# Binder positions facing the W49 / W74 / H91 surface of a DUF6527 family protein

## The chemical problem

The target is a DUF6527 family protein from Enterobacterales, and the binder is a minibinder of 64 residues. The target's site is a mixed surface. Tryptophans, a tyrosine and prolines offer broad greasy patches, but lysines and an arginine sit among them, and stretches of exposed backbone are free to hydrogen-bond. A binder has to cover the greasy parts, answer the charges and satisfy the backbone, all in one pose. No binding was measured for this page: the structures and the effects of every mutation are the output of a structure prediction model.

Target sequence: MCHILAKILRWLNFTHFDFITKKSKSYPLASEVNDEEIIFVTDSGVQKWACLRCPGQCGAVISLSLNQNRSPKWTLTTDLLNRSTLKPSIHQTNKCGCHFWITKGQVIWCKNGKPQKYN

Starting binder sequence: QEEYYLLGEEFEEVLDIPPEQAENLAAPPQKKDDGTYVSVEFIPVGDRVYLRRITFRIIREDEQ

Structure prediction before any mutation:
Amino acid sequence: MCHILAKILRWLNFTHFDFITKKSKSYPLASEVNDEEIIFVTDSGVQKWACLRCPGQCGAVISLSLNQNRSPKWTLTTDLLNRSTLKPSIHQTNKCGCHFWITKGQVIWCKNGKPQKYN
Amino acid sequence: QEEYYLLGEEFEEVLDIPPEQAENLAAPPQKKDDGTYVSVEFIPVGDRVYLRRITFRIIREDEQ
Repeated sequence: MCHILAKILRWLNFTHFDFITKKSKSYPLASEVNDEEIIFVTDSGVQKWACLRCPGQCGAVISLSLNQNRSPKWTLTTDLLNRSTLKPSIHQTNKCGCHFWITKGQVIWCKNGKPQKYN
Repeated sequence: QEEYYLLGEEFEEVLDIPPEQAENLAAPPQKKDDGTYVSVEFIPVGDRVYLRRITFRIIREDEQ
């Protein structure tokens, strides 16, 4: 329901986003991580992972630990339109080299962080 | 505030851990001689458990 409302508001130019967040109790299979979605893995109030496809060219699934007792770790906050903010930035130096922030569901590229090659 | 350079990610199936207990099993990150870190976590997927090994650097802001 909230996903449909967010898409309608985007179509009407009332809001902007690249990703909408969807909750799951279980870690997703790679095929279950759709473009334009962040899978927020949480159960009984325990935040476990945020999974999204790389917004660059490679399409790889990026998994971010939300467990604050571990490293590396991220924080995820979600607004009323199910748009999430992730901190800190995401830097995949071992893959396509993408470096970006997710703020209110929008990809904010760091300097030289957007991959320039097509594959 | 800390940032991470993600240098490597490996998955390996682990056979002798029940999925319901996987999240209780953790190792602290290990710092290597070259300043990189390796951490592991266990991920239950259905009735299987995978070890995820992450290699990374920690980068801190130089603000004063």

On the target, the site combines strand residues (K48, W49, V61, S63, S65, H91, Q92, H99, W101) with loop residues (Y27, L29, R70 to W74, P88, S89, T93 to K95). The binder meets it mostly with three strands. In the first, the backbone of L6 pairs with the target's H91, T93 and N94 while its side chain lies against W74, H91 and Q92. Y4 covers P72, K73, W74 and P88, and E9 forms a salt bridge with K95. In the third strand, E41 faces W49 and R70, and I43 and V45 lie near Y27. In the fourth, R52 reaches S63 and F56 covers S71 and P72. A helix adds E23, which forms a salt bridge with K48.

Each variant below is built on the running best, which at first is the starting design.

## The third strand, facing W49 and R70

The first variant is V40W + E41Q, two neighbors on the third strand. It is predicted to be neutral, so the starting design remains the running best. V40 touches the target through its backbone, which hydrogen-bonds to R70, and W40 keeps that bond. The side chain of E41 hydrogen-bonds to W49, rests against it and forms a salt bridge with R70. Q41 has no charge to offer R70, but it still lies against W49 and R70 and gains a hydrogen bond to S65. One polar arrangement seems to replace another at little net cost, although the pair does not show what either mutation does alone.

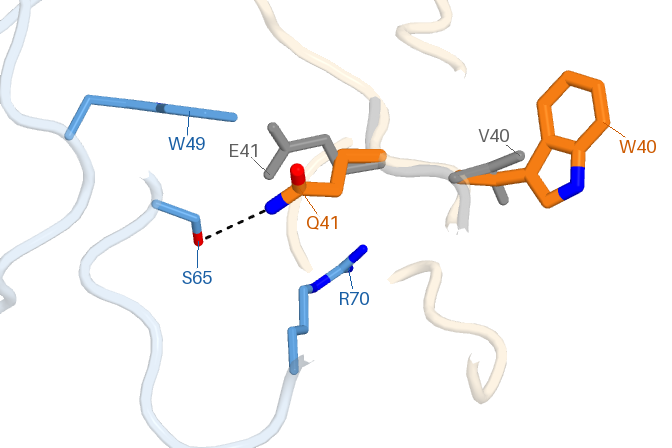
Close-up of V40W + E41Q with target residues W49, S65 and R70; the old side chain is gray, the new one orange and the target's residues blue. Throughout, dashed lines are the polar contacts of just the one model drawn; the text counts only contacts that most of the models share.

The next variant is E41F, a single mutation at the same strand position. Predicted binding is stronger, and E41F is carried forward into the running best. The glutamate's hydrogen bond to W49 and salt bridge with R70 are gone. In their place, the phenylalanine ring lies against W49, S65 and R70. Nearby, the binder's F11 now reaches Y27 and R52 reaches W49. A likely reason is that a large aromatic side chain suits the broad face of a tryptophan better than a charged one does.

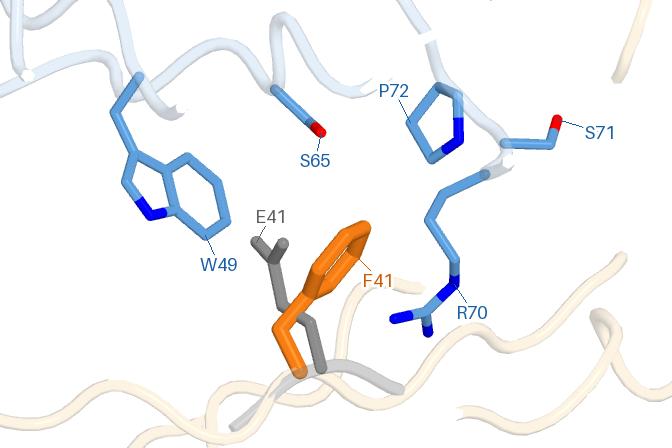
Close-up of E41F with target residues W49, S65, R70, S71 and P72.

## The first strand, along H91 to N94

G8D puts an acidic side chain on the first strand, near the target's N94. The calculation neither favors nor disfavors it, and the running best stays as it was. Both G8 and D8 make only marginal contact with N94, so the new charge appears to have no close partner here.

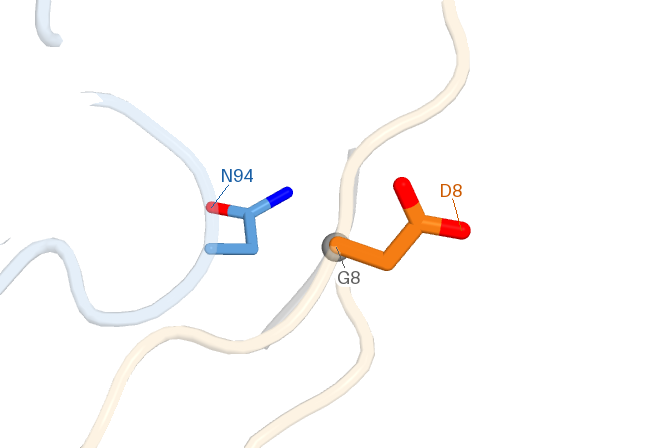
Close-up of G8D with target residue N94.

Y5F removes one hydroxyl group from a first-strand residue that lies over H91 and T93. This variant, too, is predicted to be neutral and is not carried forward. F5 covers the same two target residues as Y5 did. The hydroxyl makes no listed hydrogen bond to the target, which probably explains why its loss goes unnoticed.

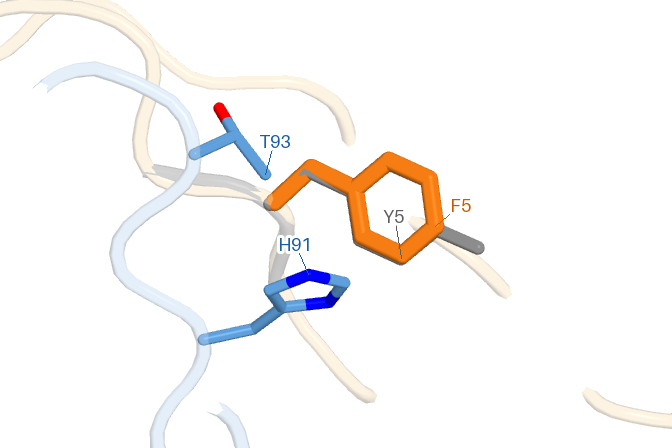
Close-up of Y5F with target residues H91 and T93.

E2I swaps a charged residue for a greasy one near the start of the same strand. Predicted binding is essentially unchanged, and E2 stays. Before and after, position 2 only grazes the target's P88. With so little contact at stake, the character of the side chain seems to matter little.

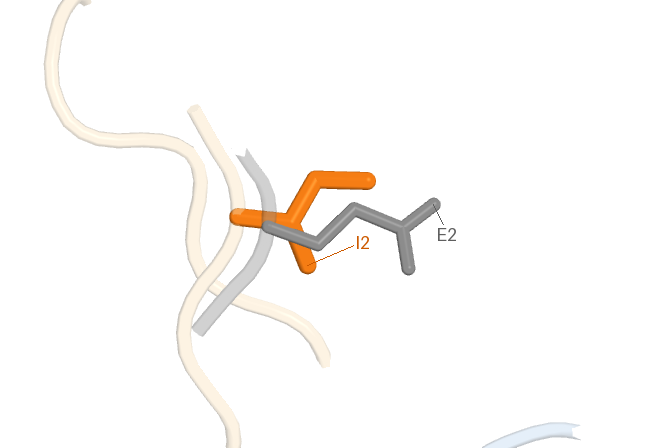
Close-up of E2I, where no target residue is close enough to be drawn.

## The first and fourth strands together, at H91 and S71

Y5I + F56Y changes one residue on the first strand and one on the fourth. The pair is predicted to be beneficial, and both mutations join E41F in the running best. I5 still lies against H91 but gives up T93. Y56 keeps F56's cover of S71 and P72, and its new hydroxyl group allows hydrogen bonds to both the side chain and the backbone of S71. Elsewhere, E3 settles against P88, while L6 loses its side-chain contact with H91 and its backbone bond to N94. The new hydrogen bonds are the obvious candidate for the gain, but the two mutations arrive together and this variant cannot separate them.

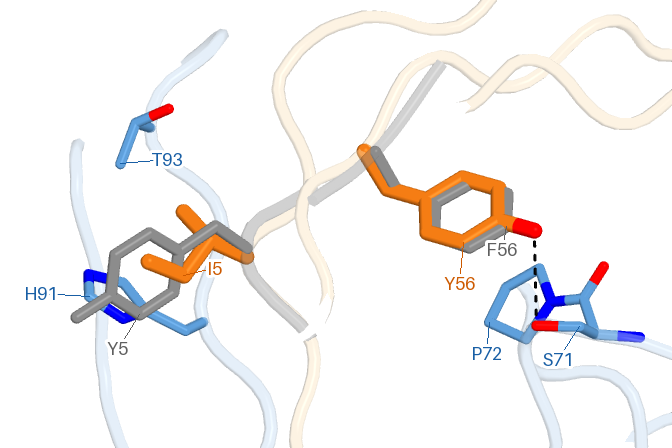
Close-up of Y5I + F56Y with target residues S71, P72, H91 and T93.

## The third strand beside S71

S39W replaces a small polar residue on the third strand with the largest side chain available. It is strongly disfavored by the calculation, and S39 is kept. The serine's side chain hydrogen-bonds to the backbone of the target's S71. With tryptophan in its place, the model no longer settles on a reliable arrangement of the two proteins, so no contacts can be read for W39. The likely problem is size: there may be no room for so bulky a side chain this close to the target.

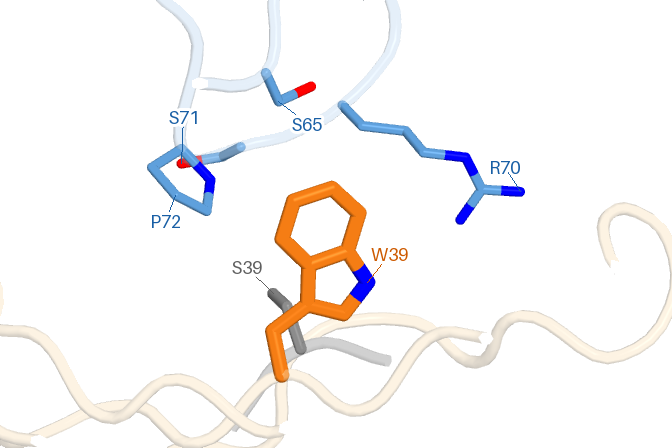
Close-up of S39W with target residues S65, R70, S71 and P72.

## The first strand over P72, W74 and P88

Y4K exchanges an aromatic residue for a long, positively charged one. Predicted binding is weaker, and Y4 remains in the running best. Y4 covers P72, K73, W74 and P88, and its side chain hydrogen-bonds to the backbone of K73. K4 loses all of this and lies against H99 instead. The whole binder shifts in the model: I5 leaves H91 for P72, W74 and P88, and E3 loses both P88 and its hydrogen bond to S89. Lysine has no ring to cover this greasy patch, and its charge matches that of nearby K73, which probably makes the original placement hard to hold.

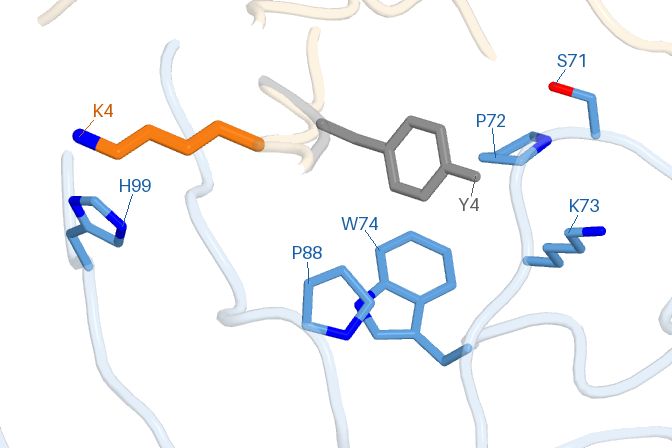
Close-up of Y4K with target residues S71, P72, K73, W74, P88 and H99.

## The helix at K48, and the edges of the site

E23M + P44K pairs a change on the helix with one on the third strand. The combination is predicted to be deleterious and is dropped. E23 forms a salt bridge with the target's K48 and also rests against it, whereas M23 has no lasting contact with the target. Position 44 only brushes Y27, as proline or as lysine. The contacts therefore point to the lost salt bridge, since methionine has no charge to offer K48, but the variant does not isolate it.

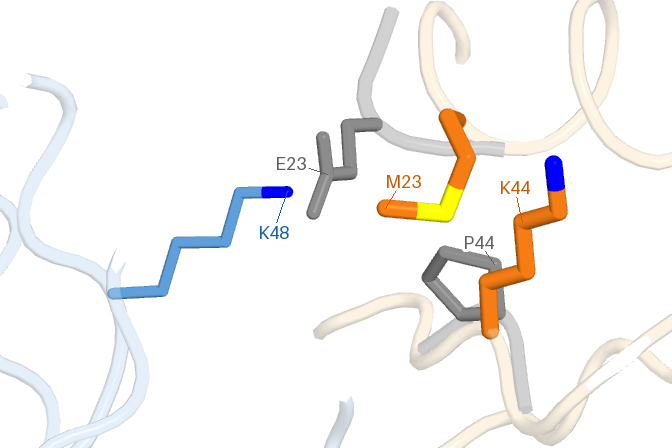
Close-up of E23M + P44K with target residue K48.

L7R + L25I changes a first-strand residue and a loop residue. It makes no real difference to predicted binding, and neither mutation is adopted. Position 7 touches T93 and N94 only lightly, and position 25 does the same with R70; both remain so after the change. Light contact at both places is probably why the pair is tolerated.

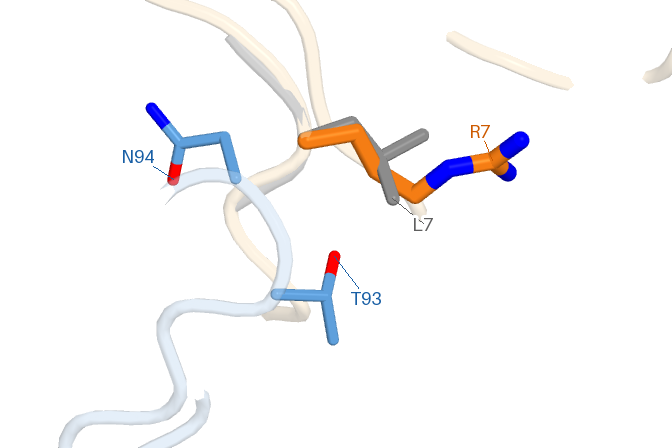
Close-up of L7R with target residues T93 and N94.

## R52 and the first-strand acid at K95

E9D + R52G shortens an acid on the first strand and removes a whole side chain from the fourth. Predicted binding is weaker, and the running best stands. D9 keeps the salt bridge with K95. G52, by contrast, has no side chain with which to reach the target, so the arginine's packing against W49 and S63 and its hydrogen bond to the backbone of S63 disappear. F11 also loses its contact with Y27. The losses lie mainly on the R52 side, which makes R52G the likelier cause, though E9D is not cleared.

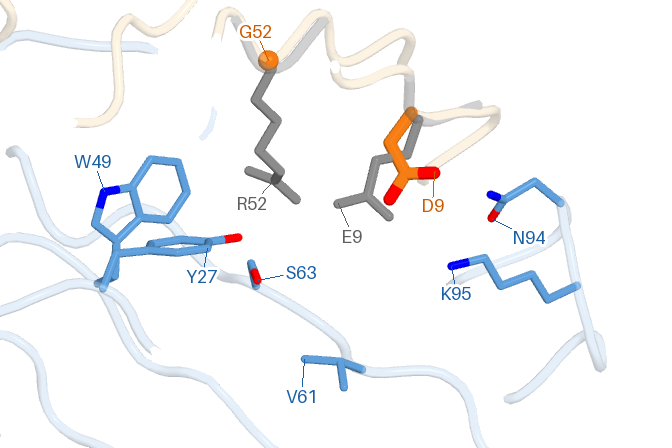
Close-up of E9D + R52G with target residues Y27, W49, V61, S63, N94 and K95.

## The center of the first strand, at W74 and Q92

L6R places a charged side chain at the middle of the strand pairing. It is heavily disfavored by the calculation, so L6 stays. The backbone of R6 still pairs with H91 and T93, and its side chain even gains hydrogen bonds to Q92 and to the backbone of S63. What it gives up is the leucine's packing against W74. E23 also loses its packing against K48. A plausible reading is that a charge is costly in a place that had been filled by a greasy side chain, and that the extra hydrogen bonds do not repay it.

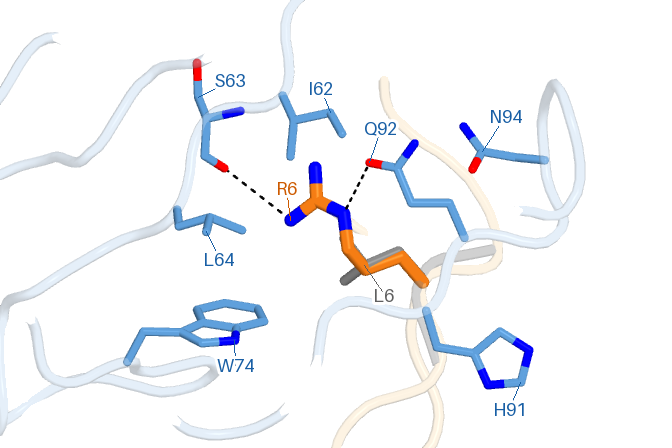
Close-up of L6R with target residues I62, S63, L64, W74, H91, Q92 and N94.

## The patch around Y27 and W49

F11D + P29L changes a first-strand aromatic and a loop proline. The pair comes out neutral, and the running best is unchanged. D11 no longer touches Y27, and L29 loses the faint contact that P29 had with S71. R52 turns from S63 to hydrogen-bond with Y27. That new bond may offset what is lost, but the contacts do not settle the matter.

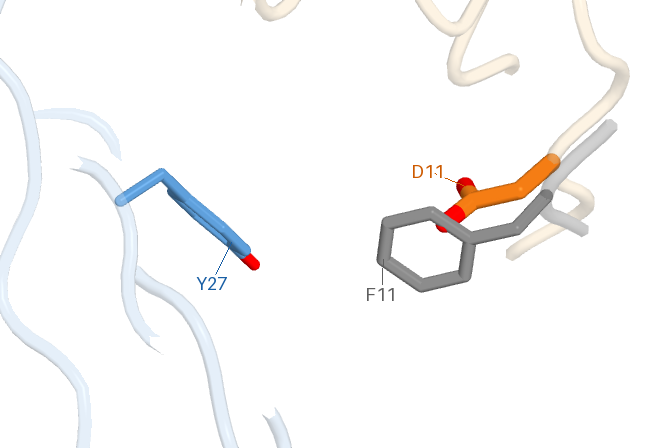
Close-up of F11D with target residue Y27.

F41L returns to the third strand and trims the phenylalanine gained earlier to a smaller greasy residue. This is predicted to be deleterious, and F41 is retained. In the running best, F41 lies against W49, S65, R70 and P72; L41 keeps only W49 and R70. F11 also drops its contact with Y27 and R52 its packing against S63, while L6 gains H91. Being greasy is evidently not enough here, and the likely shortfall is the reach of the aromatic ring.

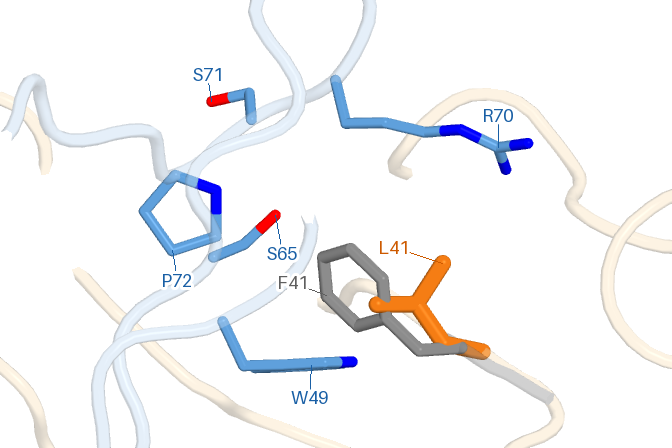
Close-up of F41L with target residues W49, S65, R70, S71 and P72.

F11W enlarges the aromatic side chain beside Y27. There is no meaningful change in predicted binding, and F11 stays. Both F11 and W11 rest against Y27 and nothing else, so the larger ring seems to find no further surface to cover.

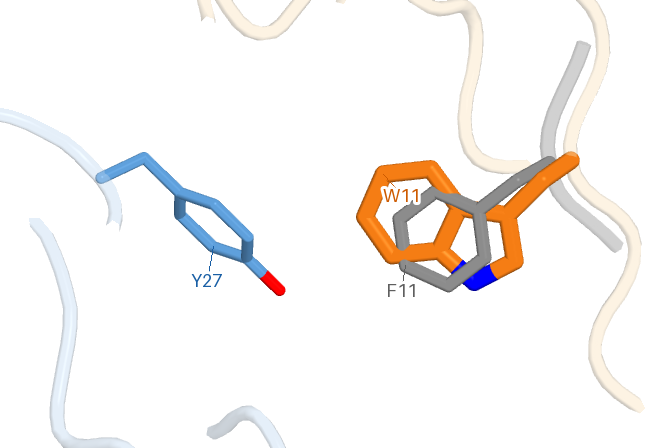
Close-up of F11W with target residue Y27.

## Back to S71, and the binder's first residue

Y56F takes away the hydroxyl group that came in with Y5I + F56Y. The calculation rates the two versions about equally, and Y56 is kept. F56 loses both hydrogen bonds to S71 but still covers S71 and P72. This casts light on the earlier pair: with I5 in place, either aromatic serves at position 56. The hydroxyl adds little that the model can detect, and more of that gain probably belongs to Y5I.

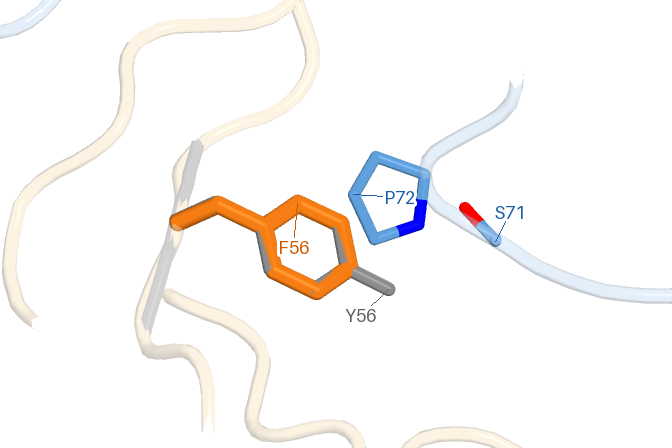
Close-up of Y56F with target residues S71 and P72.

L6E + R52T alters the center of the first strand and the arginine of the fourth. Predicted binding is far weaker, and both original residues stay. E6 lies against H91 and T93, but the backbone pairing at this position is lost, as is the packing on W74 and Q92. T52 makes no lasting contact. The binder shifts, with I5 moving onto P72 and W74, and E3 losing P88 and S89. A charge at position 6 is again a likely culprit, as with L6R, but the loss of R52 may contribute.

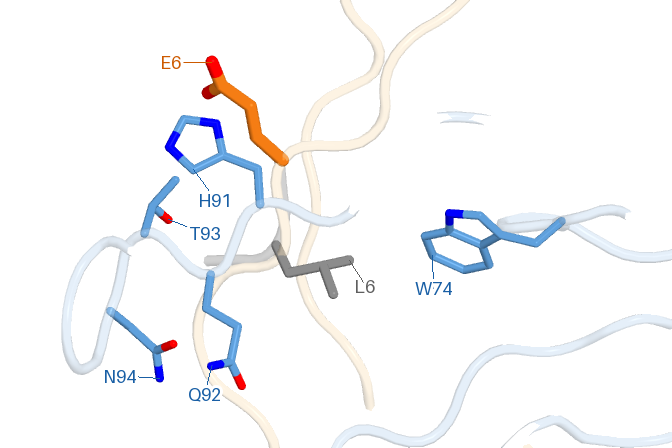
Close-up of L6E with target residues W74, H91, Q92, T93 and N94.

Q1E adds a negative charge at the binder's first residue, in a loop. It is predicted to be neutral and is not adopted. Neither Q1 nor E1 holds a lasting contact with the target, which fits the absence of an effect.

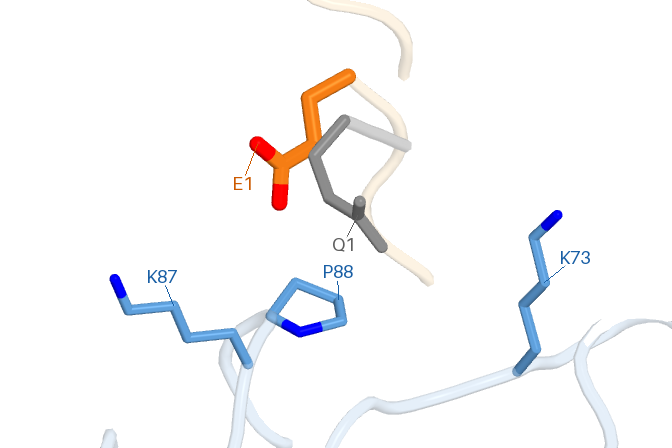
Close-up of Q1E with target residues K73, K87 and P88.

## The final design

The overall best is the starting design with E41F + Y5I + F56Y. Its predicted binding is far stronger than that of the starting design, and the model places its interface with confidence.

Final binder sequence: QEEYILLGEEFEEVLDIPPEQAENLAAPPQKKDDGTYVSVFFIPVGDRVYLRRITYRIIREDEQ

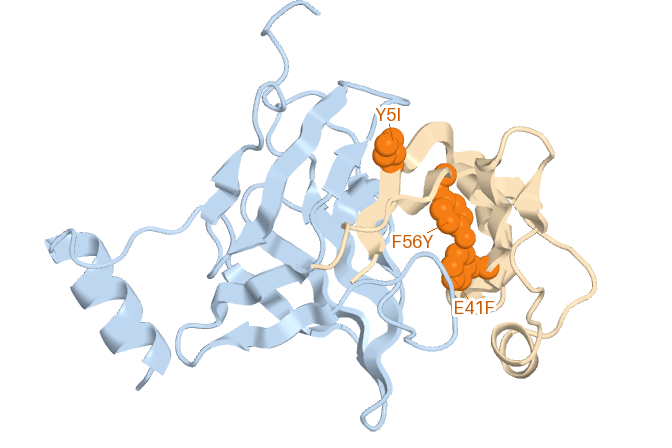
The whole final complex, with the target in pale blue, the binder in pale orange and the side chains that differ from the start as orange spheres.

## What this target wants from a binder

The predictions favor a greasy, well-fitted core with charges placed only where they meet a partner. Position 41 wants a large aromatic to cover W49 and its surroundings: phenylalanine beats both glutamate and leucine. Position 6 wants leucine against W74. Arginine there is far worse, and so is glutamate, although glutamate was tried only together with R52T. Position 4 wants its tyrosine over P72, W74 and P88, and lysine is a poor substitute.

Position 5 accepts tyrosine or phenylalanine equally, and isoleucine looks better still, with the caution that it arrived with F56Y. Position 56 needs an aromatic over S71 and P72, and phenylalanine and tyrosine serve alike. Position 39 suits a small polar residue such as serine, and tryptophan there is to be avoided.

Among the charged residues, E23 opposite K48 and R52 near S63 both look worth keeping, but each was replaced only in company with another mutation. E9 pairs with K95, and its own value remains untested.

Positions 1, 2 and 8 tolerate change, as does the pair at 7 and 25, so they offer little leverage on binding. Position 11 is also forgiving: tryptophan matches phenylalanine, and even aspartate is tolerated alongside P29L. The mistakes to avoid are a charge in the greasy center, bulk beside S71, and the loss of an aromatic that covers the target's tryptophans and prolines.